Fitting an antibody to a DUF4176 protein

How does an antibody grip a surface where oily side chains lie among charged ones? Covering a hydrophobic group is usually rewarded, but covering a charge or a backbone amide costs energy unless a new partner replaces the lost water. Our site, on a DUF4176 domain-containing protein from Eubacteriales, presents all three.

The target sequence is: MKSLIPAGSIVLLKNAVKRLMVIGVLQQKHSETANGIPAVYDYIGVPYPEGYIGADSAFLFNHEDIKDIVFTGFEDEEREGFLEILSTVYDSARETAEKEADETKEADETK

The starting antibody Fv is: VH: QVQLVESGGGVVQPGGSLRLSCAASGFTFSEYHMHWVRQVPGKGLEWVAIIFHSASEKYYADSVQGRFTISRDNSKKTLFLRMNSLRAEDTAVYYCAKAAEGDLVPEYWGQGTLVTVSS VL: DIQMTQSPSTLSASVGDRVTITCRASQGVLNFVAWYQQKPGKAPKLLIYKASILHSGVPSRFSGSGSGTEFTLTITSLQPEDFATYYCQQAFFGFTFGQGTKVEIK

This is the structural model for those sequences.
């Protein structure tokens, strides 16, 4: 499993001109569901340098969407411990989603 | 008072090249991002390119990527657009624009220079 | 790339009318939307940026709102000098203009 970048990191997304600051990881978006399960995103960010400017100021994205890591956030032992726990949850969530997608695809192909 | 004066427009055949210039005055040129935006006469606006104040980053619209090059000379307060492999759909008035303070959007615009690509 | 769709394309109005123009982005751009006014033969003028912030010197009858994918420009009491074409623009994924809204005298 690849490591998530720390909260406080500043990134530029592919095809974007506006930078984001990461404020959270493994975020569910309840307005997007597949088979009753909310979509899970690697990160939630707010615009840089503006920061949080209201409930609609956050942007959900995945590690693959990142073009450039402009600044890597603060790292310490507390974060590393949290990240190990979170990585386990993230790997389990991704493996479950990929297994369900593969089963759906195979069922469609046999119809 | 911000002033932007575009030059270098003209008539060119398809496949040809042109270099546009924009002379800037009335602001500290080296502190602001700069844009090129174009408009087919009687039609809407189409963003072309942005260059950041230090010339460290450049972004292009998909329609011109690989054919156009934006550049700047901060000591001469001049913005450039090198246009290669020109096509009929590149025919437009080309505007130079200064980005807003602390933002990326075009704020003040020149009056434009016409580029016509026709055989 | 991201699309910005304005409505209406043309709007007939009288002096004093309240005018509302909408713009929809094909994906979320937070509040990074600007509005421009353009008169025939002239360069565009910035009216509003970050969805709702009036640019310096713009009359208070202009206002903007919205976030994410839906944005509006409102003119609360149309003046003779406001008959023009209006463009929205997103500034998050590159810079995409809407197709424009022409505001004409009724």
């Amino acid at each position: 499993m690849k490591s998530l970048i720390p909260a406080g990191s500043i990134v530029l997304l592919k095809n974007a001109v506006k930078r984001l600051m990461v404020i959270g990881v493994l975020q569910q978006k309840h307005s997007e569901t597949a088979n009753g399960i909310p979509a899970v995103y690697d990160y939630i960010g707010v615009p840089y340098p503006e920061g949080y400017i209201g409930a609609d100021s956050a942007f959900l994205f995945n590690h693959e969407d990142i073009k450039d890591i402009v600044f890597t956030g603060f790292e310490d032992e507390e974060r590393e411990g949290f990240l190990e726990i979170l990585s386990t949850v993230y790997d389990s969530a991704r493996e479950t989603a990929e297994k369900e997608a593969d089963e759906t695809k195979e069922a469609d192909e046999t119809k | 008072q911000v002033q932007l004066v575009e030059s270098g427009g003209g008539v060119v055949q398809p496949g040809g090249s042109l270099r546009l210039s924009c002379a800037a005055s009335g602001f500290t040129f080296s502190e602001y991002h700069m844009h090129w935006v174009r408009q087919v006469p009687g039609k809407g606006l189409e963003w072309v390119a942005i260059i950041f104040h230090s010339a460290s980053e450049k972004y292009y619209a998909d329609s011109v990527q690989g054919r156009f090059t934006i550049s700047r000379d901060n000591s001469k307060k001049t913005l450039f657009l090198r246009m290669n492999s020109l096509r009929a759909e590149d025919t437009a008035v080309y505007y130079c624009a200064k980005a807003a303070e602390g933002d990326l959007v075009p704020e003040y615009w020149g009056q434009g220079t016409l580029v016509t690509v026709s055989s | 790339d991201i699309q910005m769709t304005q409505s209406p394309s043309t709007l007939s109005a009288s002096v004093g009318d309240r005018v509302t123009i909408t713009c929809r982005a094909s994906q979320g751009v937070l509040n990074f939307v600007a509005w421009y006014q353009q008169k025939p033969g002239k360069a565009p003028k910035l009216l509003i940026y970050k969805a709702s912030i009036l640019h310096s010197g713009v009359p208070s009858r202009f206002s903007g709102s919205g976030s994410g994918t839906e944005f509006t420009l409102t003119i609360t009491s149309l003046q003779p000098e406001d008959f023009a074409t209006y463009y929205c623009q997103q500034a998050f994924f590159g810079f995409t203009f809407g197709q424009g809204t022409k505001v004409e005298i009724k």

Every structure and outcome here comes from comparing computed models, and none is measured. Antibody residues carry the label VH or VL, and numbering runs sequentially along each chain.

At the outset, CDR-L3 lies along the target's Asn15 to Lys18 loop, while CDR-L1 covers target Pro47 and Phe59. Salt bridges join VH Glu57 to target Arg19 and VL Lys50 to target Glu50. Each trial is compared with the best design so far, called the parent sequence.

Q: How would VH Phe52→Arg/VL Asn31→Tyr/VL Gly94→Phe change engagement with the target?

A: It greatly strengthens predicted engagement, and this becomes the parent sequence. In CDR-L1, VL Asn31 only grazes target Ile53, whereas tyrosine rests against Pro47, Ile53 and Ser57. In CDR-L3, VL Phe94 keeps glycine's backbone hydrogen bond to target Asn15 and adds packing along Asn15, Ala16 and Val17. VH Arg52, in CDR-H2, replaces a ring with no steady contact and brings a like charge near target Arg19. The new rings plausibly drive the gain, although the three replacements are not tested separately.

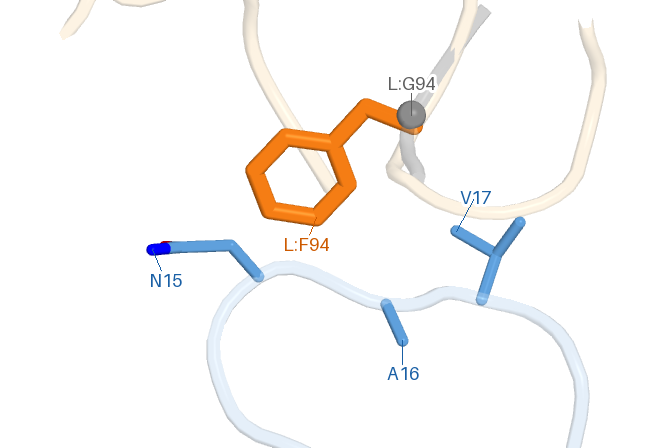
VL Gly94→Phe is shown with the old residue in gray, the new side chain in orange, and target Asn15, Ala16 and Val17 in blue. Here and below, any dashes link polar atoms that lie close in one sampled model; the text counts only contacts that most of the models share.

Q: Does the VL Gly28→Trp variant bind less well than the parent sequence?

A: Yes, it is predicted to bind far less well. This CDR-L1 glycine just brushes target Phe59, and tryptophan packs against it, so the contacts do not explain the loss. Perhaps the loop accommodates such bulk poorly.

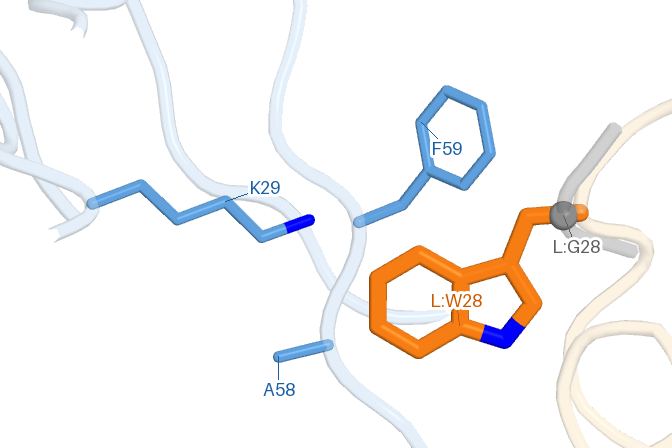
VL Gly28→Trp is shown with target Lys29, Ala58 and Phe59.

Q: Is VL Phe92→Leu/Phe93→Ile/Phe95→Leu favourable or unfavourable for binding?

A: Strongly unfavourable in the prediction, which yields no reliable pose. In the parent sequence's CDR-L3, VL Phe92 meets target Lys18, Leu20 and Phe59, VL Phe93 meets target Ala16 and Phe59, and VL Phe95 meets target Val17. All three replacements remain oily, suggesting that size or flatness matters somewhere in this set.

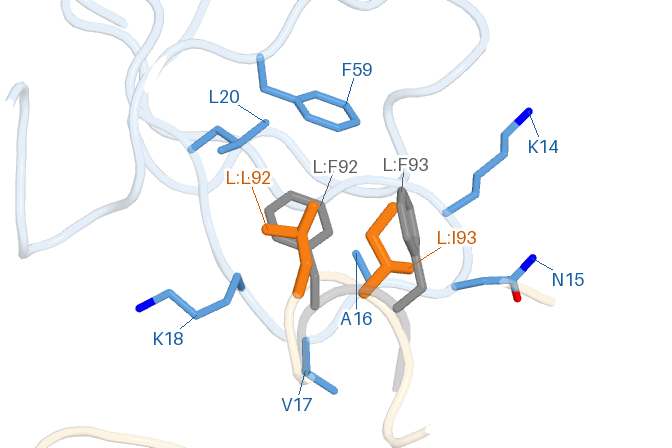
VL Phe92→Leu/Phe93→Ile is overlaid on the parent pose beside target Lys14 to Lys18, Leu20 and Phe59.

Q: Does the VH Glu57→Tyr/VL Phe32→Asp/VL Ala91→Ser variant gain or lose affinity?

A: It loses much of its predicted affinity and cannot be placed with confidence. Tyrosine cannot preserve the CDR-H2 salt bridge to target Arg19, and aspartate removes a CDR-L1 ring lying against target Lys18, Pro47 and Glu50. Either could be costly. VL Ala91, in CDR-L3, has only glancing contacts to lose.

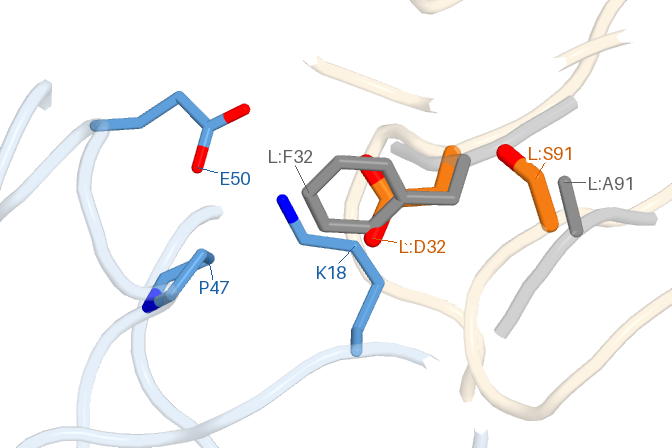
VL Phe32→Asp/Ala91→Ser is overlaid on the parent pose with target Lys18, Pro47 and Glu50.

Q: Does VH Tyr59→Phe/VL Leu30→Val/VL Phe32→Tyr weaken the interaction?

A: Yes, the modelled interaction weakens sharply, leaving the pose uncertain. VH Tyr59, which reaches target Val17 from CDR-H2, loses a hydroxyl, while VL Phe32 gains one. VL Leu30, which spans target Pro47, Ser57 and Phe59 from CDR-L1, is shortened. That such conservative replacements cost so much suggests a close fit at one or more of these positions.

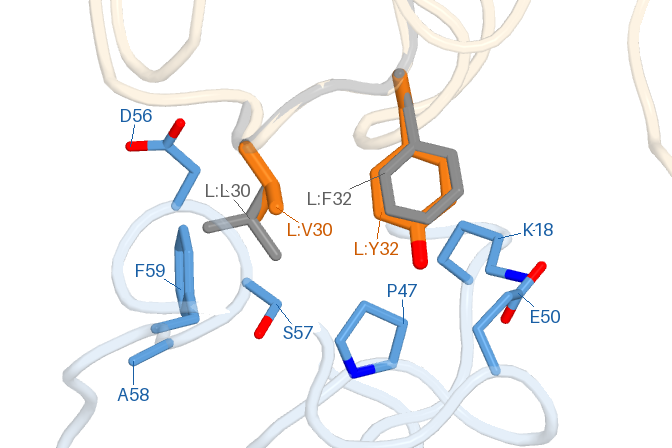
VL Leu30→Val/Phe32→Tyr is overlaid on the parent pose near target Lys18, Pro47, Glu50, Ser57 and Phe59.

Q: How would VL Phe92→Ile change engagement?

A: It weakens predicted engagement. Isoleucine keeps the backbone hydrogen bond to target Val17 and the contact with Lys18, but no longer reaches Leu20 or Phe59. VH Arg52 gains a hydrogen bond to the target's Val17 backbone, apparently too little to repay the lost hydrophobic packing.

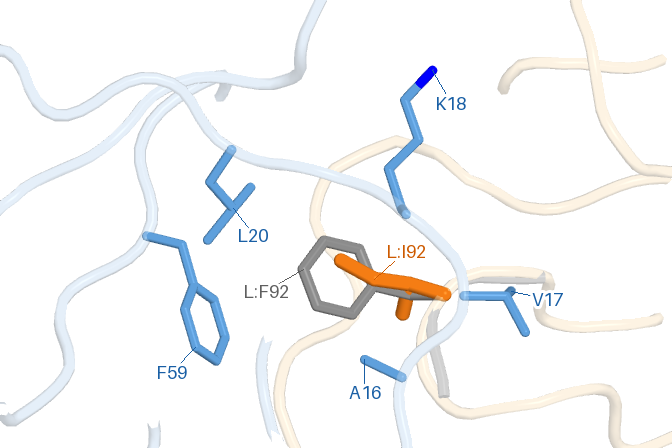
VL Phe92→Ile is shown with target Ala16, Val17, Lys18, Leu20 and Phe59.

Q: Does the VL Phe92→Trp variant bind less well than the parent sequence?

A: Yes, far less well by computation, and no trustworthy pose emerges. If isoleucine falls short of target Leu20 and Phe59, tryptophan may be too large for the space beside them. Phenylalanine seems to offer reach without crowding.

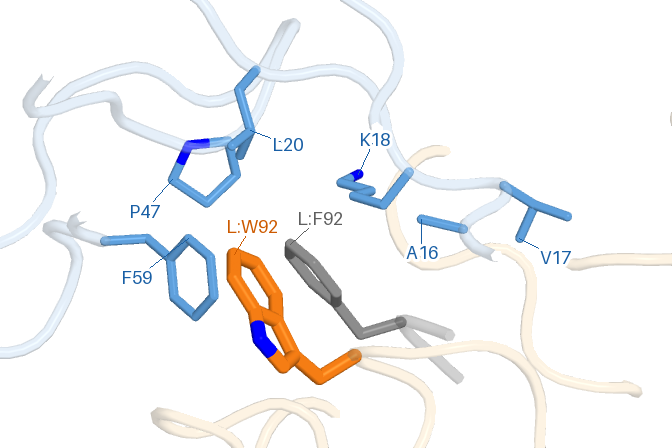
VL Phe92→Trp is shown with target Ala16 to Lys18, Leu20, Pro47 and Phe59.

Q: Is VL Phe32→Glu favourable or unfavourable for binding?

A: It is predicted to be very unfavourable, with no dependable placement. The original ring can lie against target Pro47 and the carbon stems of Lys18 and Glu50. Glutamate might pair with that lysine, but it gives up the flat surface and would probably put negative charge near target Glu50.

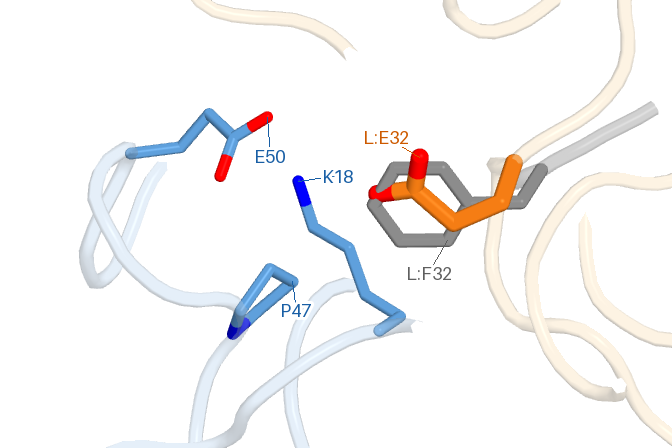
VL Phe32→Glu is shown with target Lys18, Pro47 and Glu50.

Q: Does the VH Tyr59→Arg/VL Tyr31→Arg/VL Lys50→Arg variant gain or lose affinity?

A: Its expected affinity falls steeply, and its pose is unresolved. Two tyrosines that cover hydrophobic groups, including target Val17 and Ile53, become charges that are expensive to bury, a likely cause. In CDR-L2, arginine could in principle keep the salt bridge to target Glu50, but its own effect is unknown.

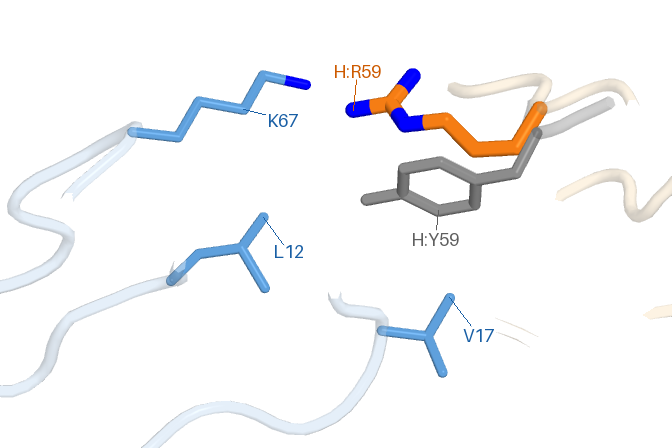
VH Tyr59→Arg is overlaid on the parent pose beside target Leu12, Val17 and Lys67.

Q: Does VH Arg52→Trp/VH Tyr59→Phe/VL Phe93→Ile weaken the interaction?

A: Yes, the predicted interaction is much weaker, and no convincing complex forms. Removing the like charge near target Arg19 might help, but it comes with added bulk, a missing hydroxyl and the loss of a ring against target Ala16 and Phe59. Both VH Tyr59→Phe and VL Phe93→Ile appear in earlier losing combinations, which raises suspicion without isolating either.

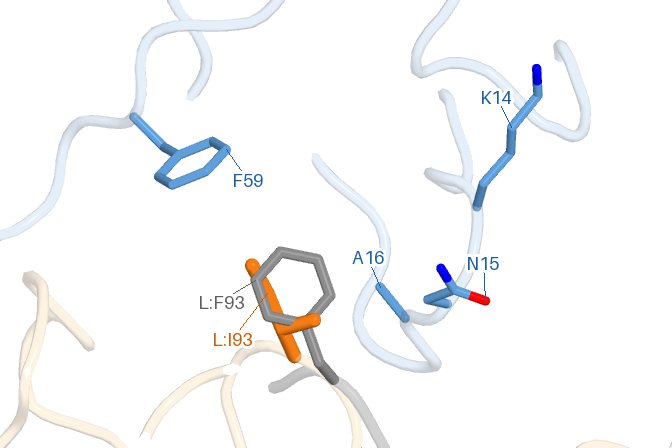
VL Phe93→Ile is shown with target Lys14, Asn15, Ala16 and Phe59.

Q: How would VL Leu30→Met/Tyr31→Ile/Ala91→Gly change engagement?

A: It greatly weakens modelled engagement. Methionine keeps leucine's partners and adds target Ala58, and glycine remains marginal to the interface. VL Ile31, however, holds target Ile53 while losing Pro47 and Ser57, and VL Phe94 loses its backbone hydrogen bond to target Asn15. The damage therefore seems to involve both CDR-L1 and CDR-L3.

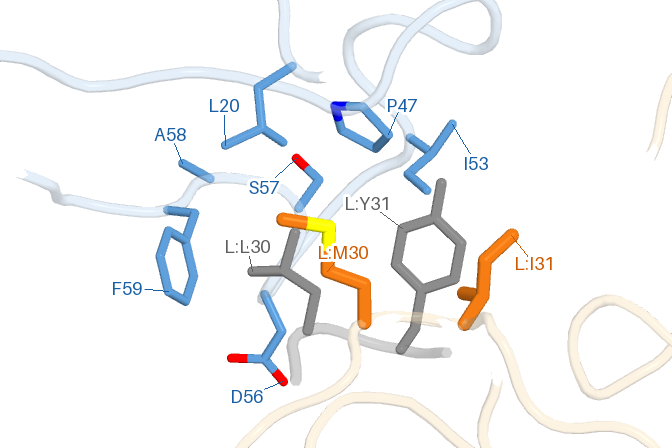
VL Leu30→Met/Tyr31→Ile is shown with target Leu20, Pro47, Ile53 and Asp56 to Phe59.

Q: Does the VL Leu30→Ile/Phe93→Glu/Phe94→Leu variant bind less well than the parent sequence?

A: Yes, predicted binding is far poorer, and the pose is too uncertain to read. Two rings along the target's Asn15 to Val17 stretch disappear, one giving way to a charge. That seems a poor match for target Ala16 and Phe59, though altered branching at VL position 30 may also contribute.

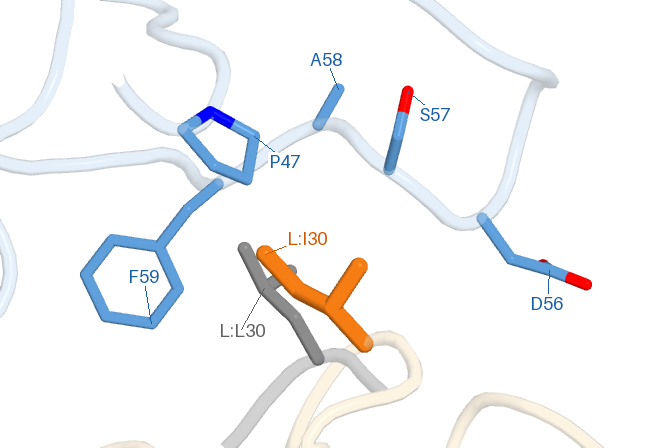
VL Leu30→Ile is shown with target Pro47 and Asp56 to Phe59.

Q: Is VL Phe95→Glu favourable or unfavourable for binding?

A: Favourable in the prediction, and it joins the parent sequence. The ring's contact with target Val17 is lost and glutamate finds no steady target partner, yet VH Arg52 gains a hydrogen bond to the Val17 backbone. The benefit may be indirect, with the acid helping to position that arginine. The same bond accompanies VL Phe92→Ile, so it does not guarantee a gain.

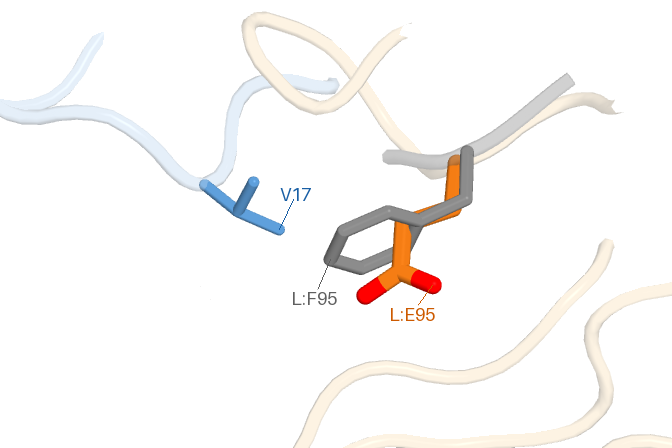
VL Phe95→Glu is shown with target Val17.

Q: Does the VH Arg52→Trp/VL Leu30→Ile/VL Tyr31→Phe variant gain or lose affinity?

A: It loses a great deal of computed affinity. Tryptophan merely skims target Val17, without arginine's hydrogen bond. VL Ile30 lets go of target Phe59, and VL Phe31 keeps target Ile53 but trades Pro47 and Ser57 for Glu50. Any of these losses could matter.

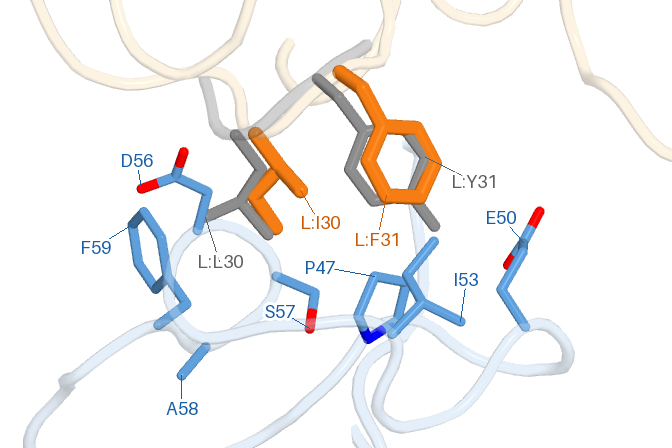
VL Leu30→Ile/Tyr31→Phe is shown with target Pro47, Glu50, Ile53, Ser57 and Phe59.

Q: Does VH Arg52→Tyr/VH Glu57→Tyr/VL Lys50→Tyr weaken the interaction?

A: Yes, it weakens the predicted interaction. VH Tyr52 preserves the hydrogen bond to the target's Val17 backbone. VH Glu57, which in this parent sequence sits near the like charge of target Asp68, becomes a tyrosine with only faint contacts. VL Tyr50 packs against target Glu50 and hydrogen bonds to it but cannot form lysine's salt bridge, a plausible source of the loss.

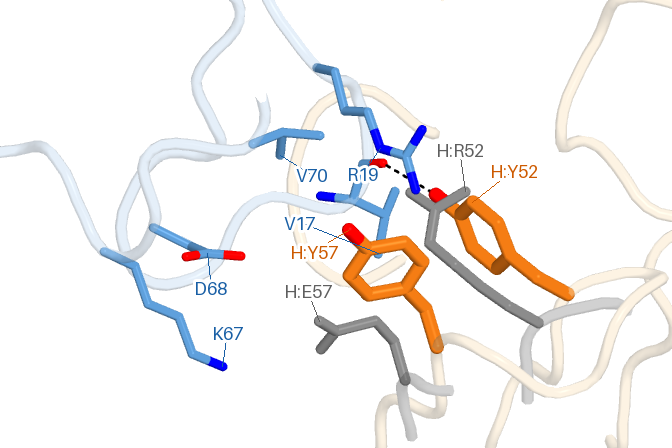
VH Arg52→Tyr/Glu57→Tyr is shown with target Val17, Arg19, Lys67, Asp68 and Val70.

Q: How would VL Gly28→Asp change engagement?

A: It leaves predicted engagement about the same, so glycine stays. Aspartate settles against target Phe59, and VH Arg52 gains packing against target Arg19, with no clear benefit. Tryptophan also reaches Phe59 from this position, so extra contact here seems to be worth little.

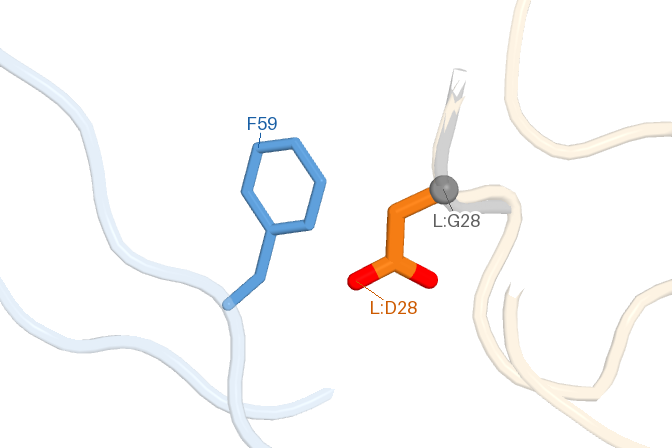
VL Gly28→Asp is shown with target Phe59.

Q: Does the VH Ala55→Pro/VH Glu101→Leu/VL Ala91→Val variant bind less well than the parent sequence?

A: No, it is predicted to bind better, and all three replacements are kept. VH positions 55, in CDR-H2, and 101, in CDR-H3, have no lasting target contact before or after. VL Val91, like alanine, scarcely reaches target Val17 and Lys18. VH Arg52 gains packing against target Arg19, but it also does so in the neutral trial just discussed. The contacts thus leave the gain unexplained, though better-supported loops are one possibility.

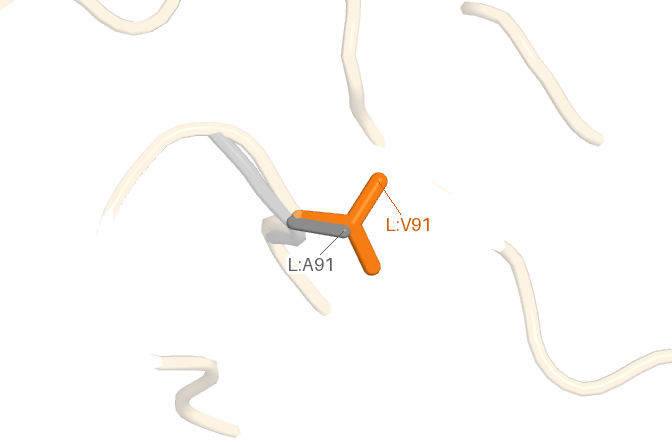
VL Ala91→Val is shown with no target residue near enough to draw.

This last variant is the best overall and is predicted to bind far better than the starting antibody. It carries VH Phe52→Arg/Ala55→Pro/Glu101→Leu and VL Asn31→Tyr/Ala91→Val/Gly94→Phe/Phe95→Glu, and its interface is modelled with confidence.

Its sequence is: VH: QVQLVESGGGVVQPGGSLRLSCAASGFTFSEYHMHWVRQVPGKGLEWVAIIRHSPSEKYYADSVQGRFTISRDNSKKTLFLRMNSLRAEDTAVYYCAKAALGDLVPEYWGQGTLVTVSS VL: DIQMTQSPSTLSASVGDRVTITCRASQGVLYFVAWYQQKPGKAPKLLIYKASILHSGVPSRFSGSGSGTEFTLTITSLQPEDFATYYCQQVFFFETFGQGTKVEIK

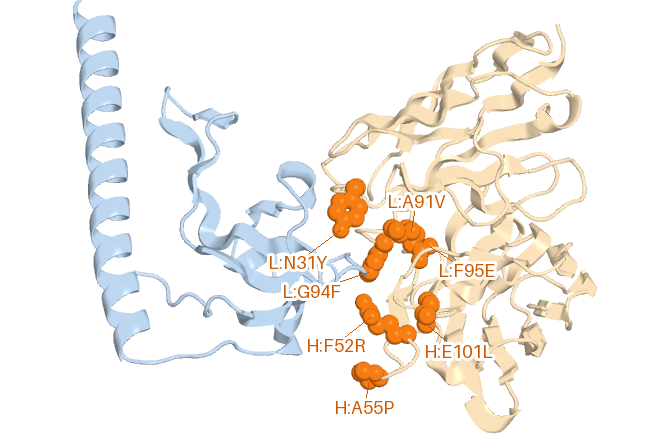
The whole final complex shows the target in pale blue, the antibody in pale orange and the side chains that differ from the start as orange spheres.

So what does this target want? The predictions favour a closely fitted, largely aromatic VL surface. Phenylalanines at VL 92, 93 and 94 cover the target's Asn15 to Lys18 loop and neighbouring Leu20 and Phe59, with backbone hydrogen bonds from VL 92 and 94. VL Leu30, Tyr31 and Phe32 gather around target Pro47. The evidence is most direct for VL Phe32 and Phe92, where single replacements lower predicted binding.

Around that core, the models favour VH Arg52 as a hydrogen bond donor to the target's Val17 backbone, and glutamate over phenylalanine at VL 95. They retain VH Tyr59 and Leu104 against target Val17, along with salt bridges from VL Lys50 to target Glu50 and from VH Glu57 to target Arg19. VH Pro55, VH Leu101 and VL Val91 are supported only as a group.

The predictions argue against putting charges in place of the core rings, trimming those rings to aliphatic side chains, or placing tryptophan at VL 28 or 92. They also counsel caution in reshaping VL Leu30, since every combination that alters it fares much worse.